# Mutating a minibinder against a gammaproteobacterial dehydrogenase

The target is a dehydrogenase from Gammaproteobacteria, possibly just one domain of it.

Target sequence: MYTTLLHKPRHSGRFASLMDLYEQNYMLMRLLAPELKSMGHGSFLSQVPGAMVLELGELEHSRYTSTFRLTYRFPDNSLRGRSEREPDLAIRLYHDARTCEVMSGLMPEGRIEIRRRRDLEEGRRLNRFLQKWLSYCLRQGHQFGEHSASIEVPADYCEQY

Starting binder: MDAEEYFEALEKLISEAAANGTISPSMNRVANDMFRYFRNAIKNDDDDDDDFYILRLILKFII

In silico complex, binder last:
């Protein structure tokens, strides 16, 4: 049933399509982190057997919004000894408006940052990616919360990557 | 390279890795489920660049 809520707009107007993405991504985030507002500030990991570690990091709450980063964490990629974060999306979620927008992210062509409020092309690019990526993360079984497949991984596991 | 050729190459790569023990049987099953998902998603989507990017990210994890 969740998949029927993920219709991609084939739309007429660029702005209308972007607003649909904001609303769709909000709903996907509600599935991914149903208790987001009650999660503390900080970083959380979701570990599902056979899936990449998904990080919801730098979570901060304001009166009407939550901001965070969402990214895969790759385990130590052998000899580097560092965890890599990609696509490292910076996200702002508006609780009252029930919308969610990407502020920046690492795409194959480079890092994209939304600098202007009305930068619709870059906004559509990042938010369309988020829609597809969240859909797959949910298929993998990712979820953030106090229990379930979403696990607050011990700091030594998280910081070693 | 068209999408089917790409997936056939990936399936061959993963099959060889599973046969020589480079990846576990459980990882082989995850990889094949992922290929099935993205093959279908790309067939039904007229903007497939992001689907390929997600696939590549997951391949970094497997390999």
């Amino acid at each position: 049933m969740y998949t029927t809520l993920l219709h991609k707009p084939r739309h007429s107007g660029r702005f209308a399509s972007l607003m649909d993405l904001y609303e769709q991504n909000y709903m996907l985030m509600r599935l991914l982190a149903p208790e987001l507002k009650s999660m503390g500030h900080g970083s959380f990991l979701s570990q599902v057997p056979g899936a990449m570690v998904l990080e919801l990091g730098e979570l901060e709450h304001s009166r009407y919004t939550s901001t965070f980063r969402l990214t895969y964490r790759f385990p130590d990629n052998s000899l580097r000894g560092r965890s890599e974060r990609e696509p490292d999306l910076a996200i702002r979620l508006y609780h009252d408006a029930r919308t969610c927008e990407v502020m920046s992210g690492l795409m194959p062509e480079g890092r994209i940052e939304i600098r202007r409020r009305r930068d619709l092309e870059e906004g559509r690019r990042l938010n369309r990616f988020l829609q597809k990526w969240l859909s797959y993360c949910l298929r993998q079984g990712h979820q953030f919360g106090e229990h379930s497949a979403s696990i607050e991984v011990p700091a030594d596991y998280c910081e070693q990557y | 390279m068209d999408a089917e050729e790409y997936f056939e190459a990936l399936e061959k790569l993963i099959s060889e890795a599973a046969a020589n023990g480079t990846i576990s049987p459980s990882m082989n099953r995850v990889a094949n489920d992922m290929f099935r998902y993205f093959r279908n998603a790309i067939k039904n989507d007229d903007d497939d660049d992001d689907d390929f990017y997600i696939l590549r990210l997951i391949l970094k994890f497997i390999i």

Every structure and outcome here comes from computation rather than experiment.

## Helices 2 and 3 along target F129 and Y136

Round 1 makes the binder mutations M34E, N44A, I58E and F61L. I58 rests on target M52 and Y136, F61 on target A51, M52 and P75; M34 grazes Y136, and N44 has no steady partner. Predicted affinity falls sharply. No reliable binding mode emerges, possibly because two carboxylates land beside largely nonpolar side chains.

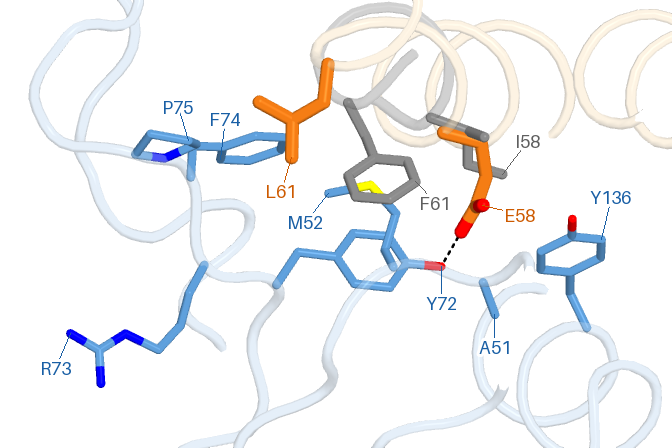
I58E and F61L near target M52, F74 and Y136, with old side chains gray, new ones orange and target residues blue. These views use one predicted model apiece and draw its polar contacts as dashes; the text goes by what most predictions agree on, which may be fewer bonds.

Round 2 tries D33W, Y37W, N44E and D51E. D33 and D51 form salt bridges with target R139 and K132, respectively, and Y37 lies against target Y136 and R139. The set is computed to be very unfavorable. The binder cannot be placed confidently; perhaps two tryptophans crowd helix 2's contact face.

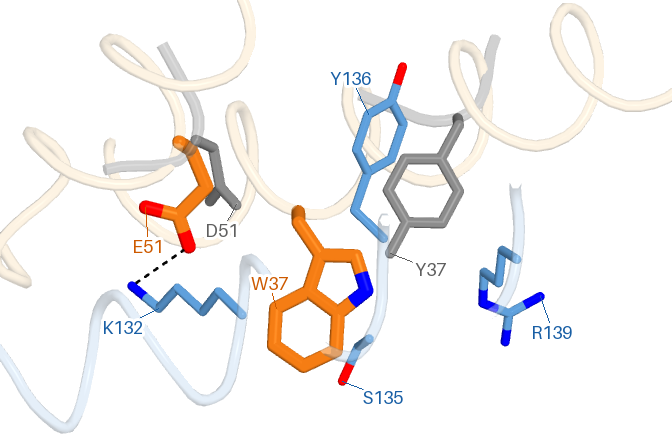
D51E and Y37W near target K132, Y136 and R139.

Round 3 makes D50S in helix 3, replacing an aspartate that pairs with target R125 and touches target F129 and K132. Predicted affinity rises, and this becomes the working design. Serine keeps only the F129 contact, so contacts alone don't explain the gain. A small neutral residue may be cheaper to desolvate beside that ring.

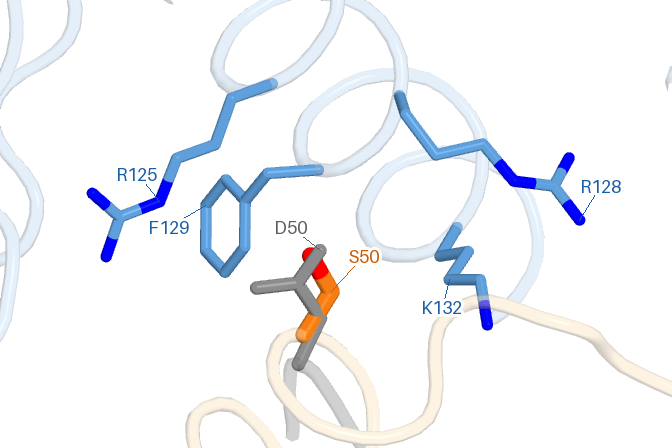
D50S among target R125, F129 and K132.

Round 4 combines V30Y, F38Y, S50M and L57G. V30 touches target G50, F38 target Y136, and S50 target F129, while L57 sits against target Y72, F74 and E86. The variant is far inferior by the score and has no dependable pose. Glycine is one suspect, since it removes packing and tends to destabilize helices.

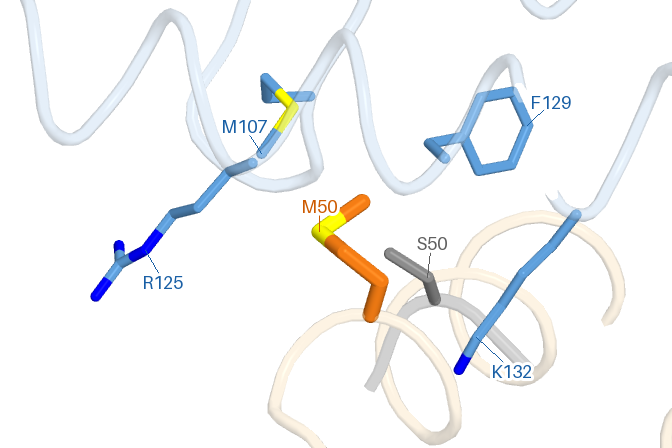
S50M near target M107, R125 and F129.

Round 5 brings Y37F, F38K and D51S. Both original rings lean on target Y136, and D51 pairs with target K132. Predicted affinity falls. In a shifted pose, F37 keeps Y136 but loses target R139, and neither K38 nor S51 finds a steady partner. Giving up both aromatic packing and charge pairing probably contributes.

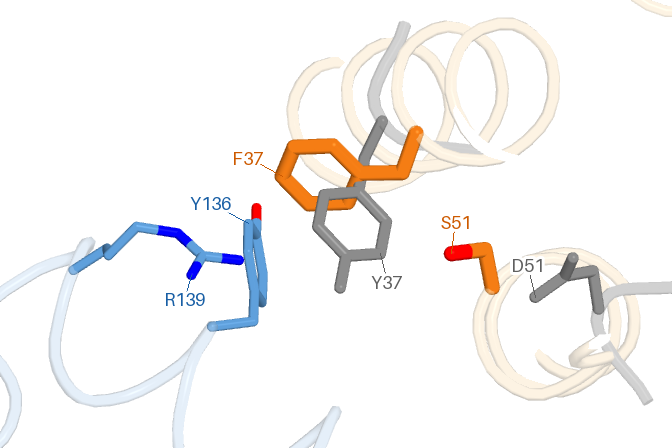
Y37F and D51S with target Y136 and R139, the old binder overlaid on the new pose.

Round 6 tests M34Q, Y37H, D45M and K60L. M34 and Y37 contact target Y136, loop residue D45 pairs with target R128 and K132, and K60 lies on target F74 while pairing with E86. The result is computed to be strongly unfavorable. L60 keeps F74 and reaches target R82, but those salt bridges vanish and Q34 and H37 largely release Y136. Either loss could matter.

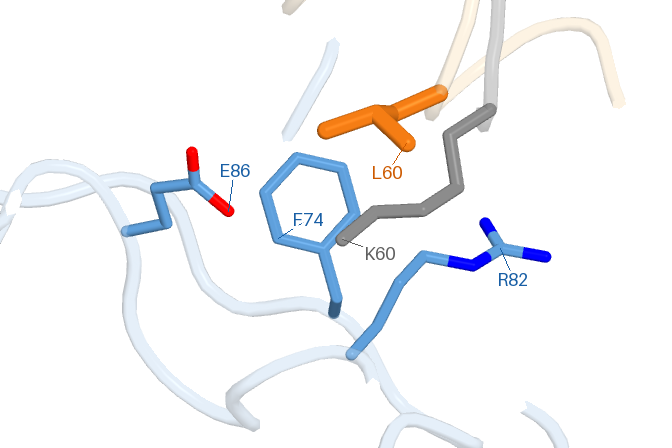
K60L beside target F74, R82 and E86.

## Helix 3 and the target loops around E86 and P108

Round 7 introduces M27H, D33Y, D46Y and Y53V. M27 and D46 lack steady contacts, and D33 pairs with target R139. Y53 nestles among target P87, M107, P108 and F129, hydrogen bonding to E86 and the L106 backbone. By the score, this design is inferior. V53 retains some packing but neither hydrogen bond, and Y33 loses R139, so missing polar contacts are a plausible cause.

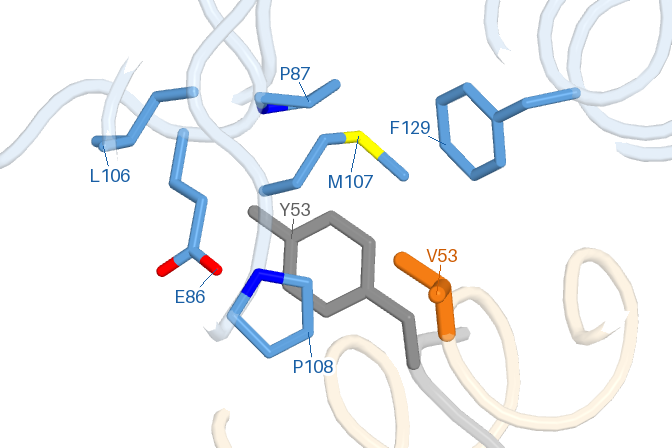
Y53V among target E86, M107, P108 and F129.

Round 8 makes D33S, L57A and F61L, altering the partner of target R139 and two residues covering target A51, M52, Y72 and F74. Predicted affinity falls steeply. The binder shifts, S33 hydrogen bonds to target Y136 instead, A57 loses Y72, and L61 loses A51. The smaller side chains may underfill this hydrophobic patch.

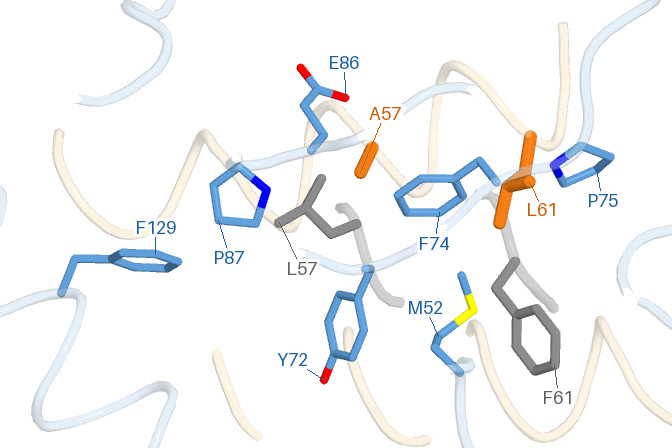
L57A and F61L near target M52, Y72 and F74.

In round 9, Y37F, D51N and K60R replace residues that contact target Y136, K132 and E86, respectively. The combination is computed to be unfavorable. F37 preserves its packing, but N51 loses the salt bridge. R60 keeps E86 and adds a hydrogen bond to the target S83 backbone, while approaching positively charged target R82. Poorer charge complementarity may be responsible.

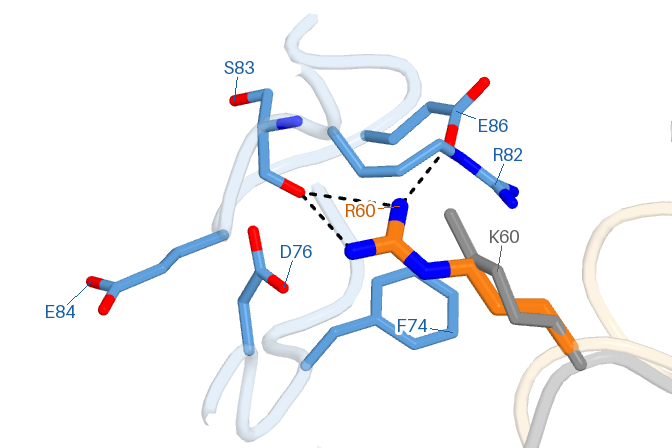
K60R near target R82, S83 and E86.

Round 10 tries D51Q, I54W, L57V and F61W, all in helix 3. I54 sits among target F129, K132 and W133; the others touch target K132, Y72 and M52, respectively. The design is much inferior by the score. The binder repositions, with W54 against target P87 and M107, V57 touching only target E86, and W61 leaving M52. The tryptophans may be too bulky for the earlier arrangement.

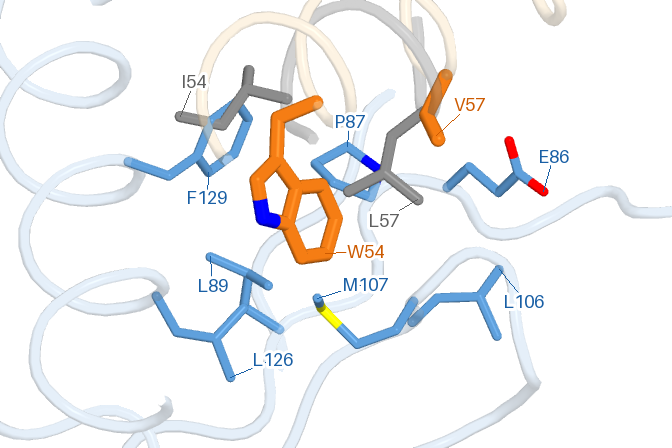
I54W and L57V near target E86, P87, M107 and F129, the old binder overlaid on the new pose.

Round 11 combines V30I, I54F and K60R. Beforehand, V30 touches only target G50, I54 meets target F129, K132 and W133, and K60 contacts target F74 and E86. Predicted affinity rises, and all three join the working design.

In the shifted pose, I30 extends to target A51 and M52, F54 lies on F129 and K132, and R60 again reaches the target S83 backbone. Because K60R also appears in round 9, the larger hydrophobic residues at 30 and 54 are a tempting explanation, but none is tested alone.

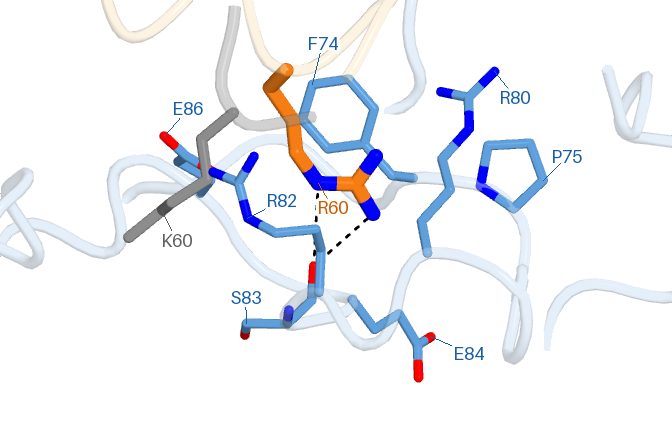
K60R with target F74, R82, S83 and E86, the old binder overlaid on the new pose.

## Helix 1, the acidic loop and their neighbors

Round 12 makes A9L at a helix 1 position with no steady target contact. Predicted affinity is essentially unchanged, so A9 stays. Leucine finds no partner either, which probably explains the indifference.

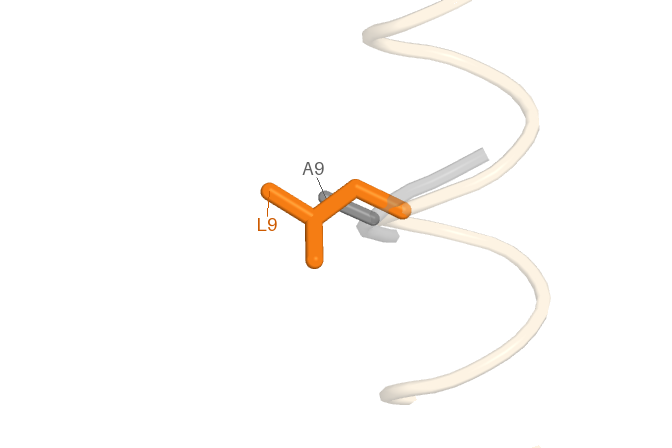
A9L, with no target residue close enough to draw.

Round 13 tests D33P, D47G and R56V. D33 now bonds with target Y136, R139 and Q140, D47 with target R124 and R128, and R56 pairs with target E86 while touching P108. The variant is about level by the score and is not kept. Those polar bonds disappear, though V56 retains P108. The pose shifts, and new contacts, including binder D48 with target R128, may compensate.

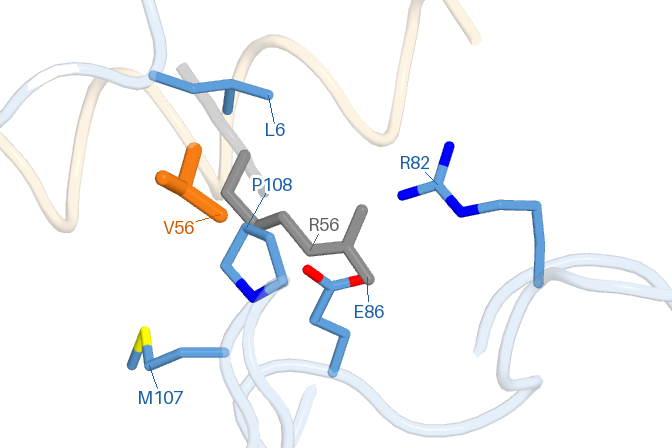
R56V near target L6, E86 and P108.

Round 14 brings M34L, Y53S, R56F and L57F. M34 and L57 both touch target Y72, R56 pairs with target E86, and Y53 now contacts target M107, E122, R125, L126 and F129. Predicted affinity falls. As the binder shifts, F57 keeps Y72, L34 loses it, F56 retains just target P108, and S53 only hydrogen bonds to R125. Lost packing at 53 may be part of the cost.

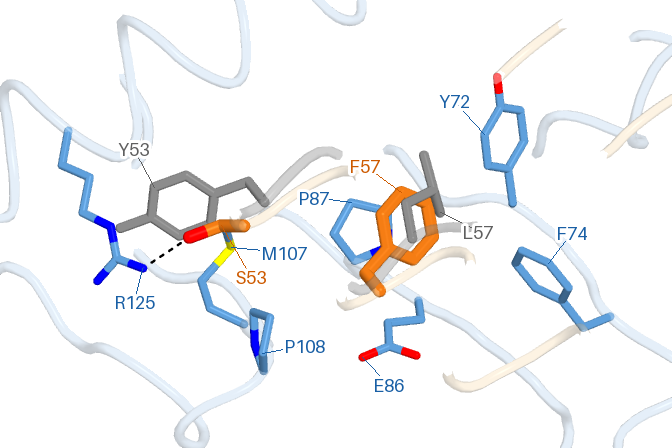
L57F and Y53S near target Y72, P87, M107 and R125.

Round 15 makes E4K, D47P, Y53D and R56K. E4 has no steady partner, D47 pairs with target R124, Y53 lies against target M107, R125 and F129, and R56 pairs with target E86. The set is computed to be favorable and enters the working design.

D53 keeps those three neighbors and forms a salt bridge with R125. K56 touches target P108 and L6, hydrogen bonding to the latter's backbone, while P47 grazes target H11 and K4 stays free. Unlike valine or serine, aspartate at 53 offers both packing and a complementary charge, which may help, although the four mutations share the credit.

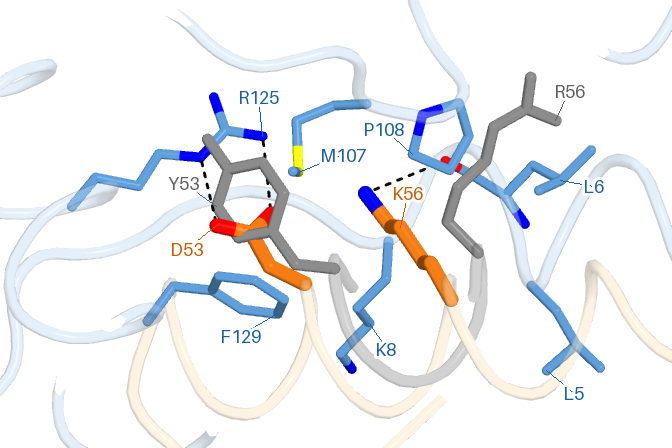
Y53D and R56K with target L6, P108, R125 and F129.

Round 16 tries L13K, S26A and I62F. L13 rests on target M1, Y2 and L5; S26 touches target Y161 and hydrogen bonds to the Q160 backbone; I62 brushes target Y2 and R80. The variant is inferior by the score. The pose moves, K13 and F62 lack steady partners, and A26 keeps only Y161. A looser hold on both ends of the target chain is a likely reason.

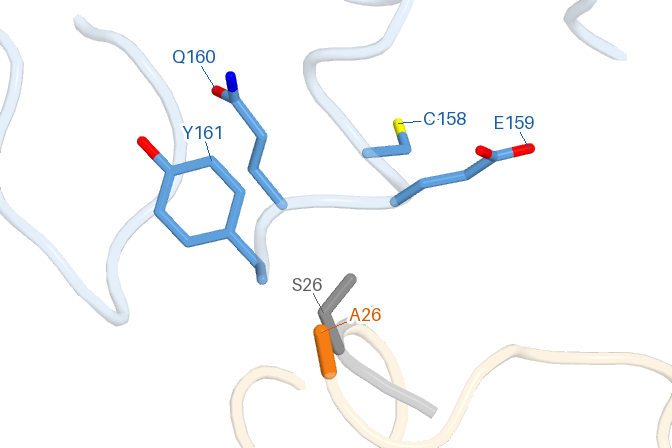
S26A beside target Q160 and Y161.

## What this target wants from a binder

The best design comes from round 15 and is far superior to the start by the score. It carries E4K, V30I, D47P, D50S, Y53D, I54F, R56K and K60R.

Final binder: MDAKEYFEALEKLISEAAANGTISPSMNRIANDMFRYFRNAIKNDDPDDSDFDFLKLILRFII

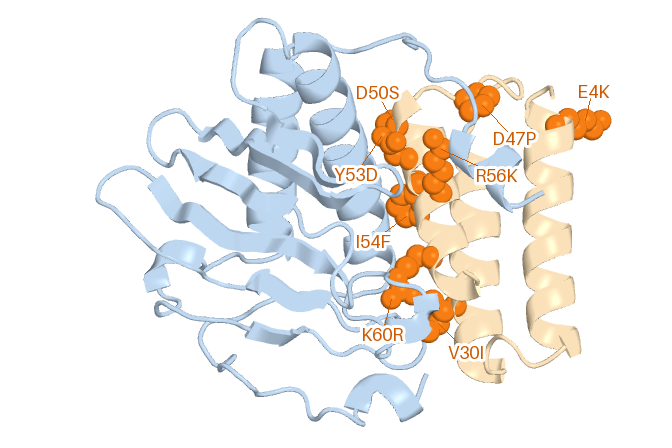
The final complex, with the target pale blue, the binder pale orange and side chains that differ from the start as orange spheres.

The predictions favor a hydrophobic center spread over two helices. Binder I30 and F61 cover target M52, L57 meets target Y72, F54 lies on target F129 and W133, and M34, Y37 and F38 surround target Y136. Farther out, nonpolar L13 and hydrogen-bonding S26 engage the target's chain ends.

Around that center, they favor selectively placed charge: aspartates at binder 48, 49, 51 and 53 facing target R125, R128 and K132, and a basic residue at 60 facing target E86. Yet neutral serine is preferred to aspartate at 50, the only gain traced to a single mutation, and the salt bridges at 33, 47 and 56 can be lost together with little predicted change.

The predictions argue against charges at 13, 34, 38 or 58, shrinking L57, neutralizing D51 and crowding the interface with tryptophans. Each of these warnings rests on combined mutations, so individual blame remains uncertain.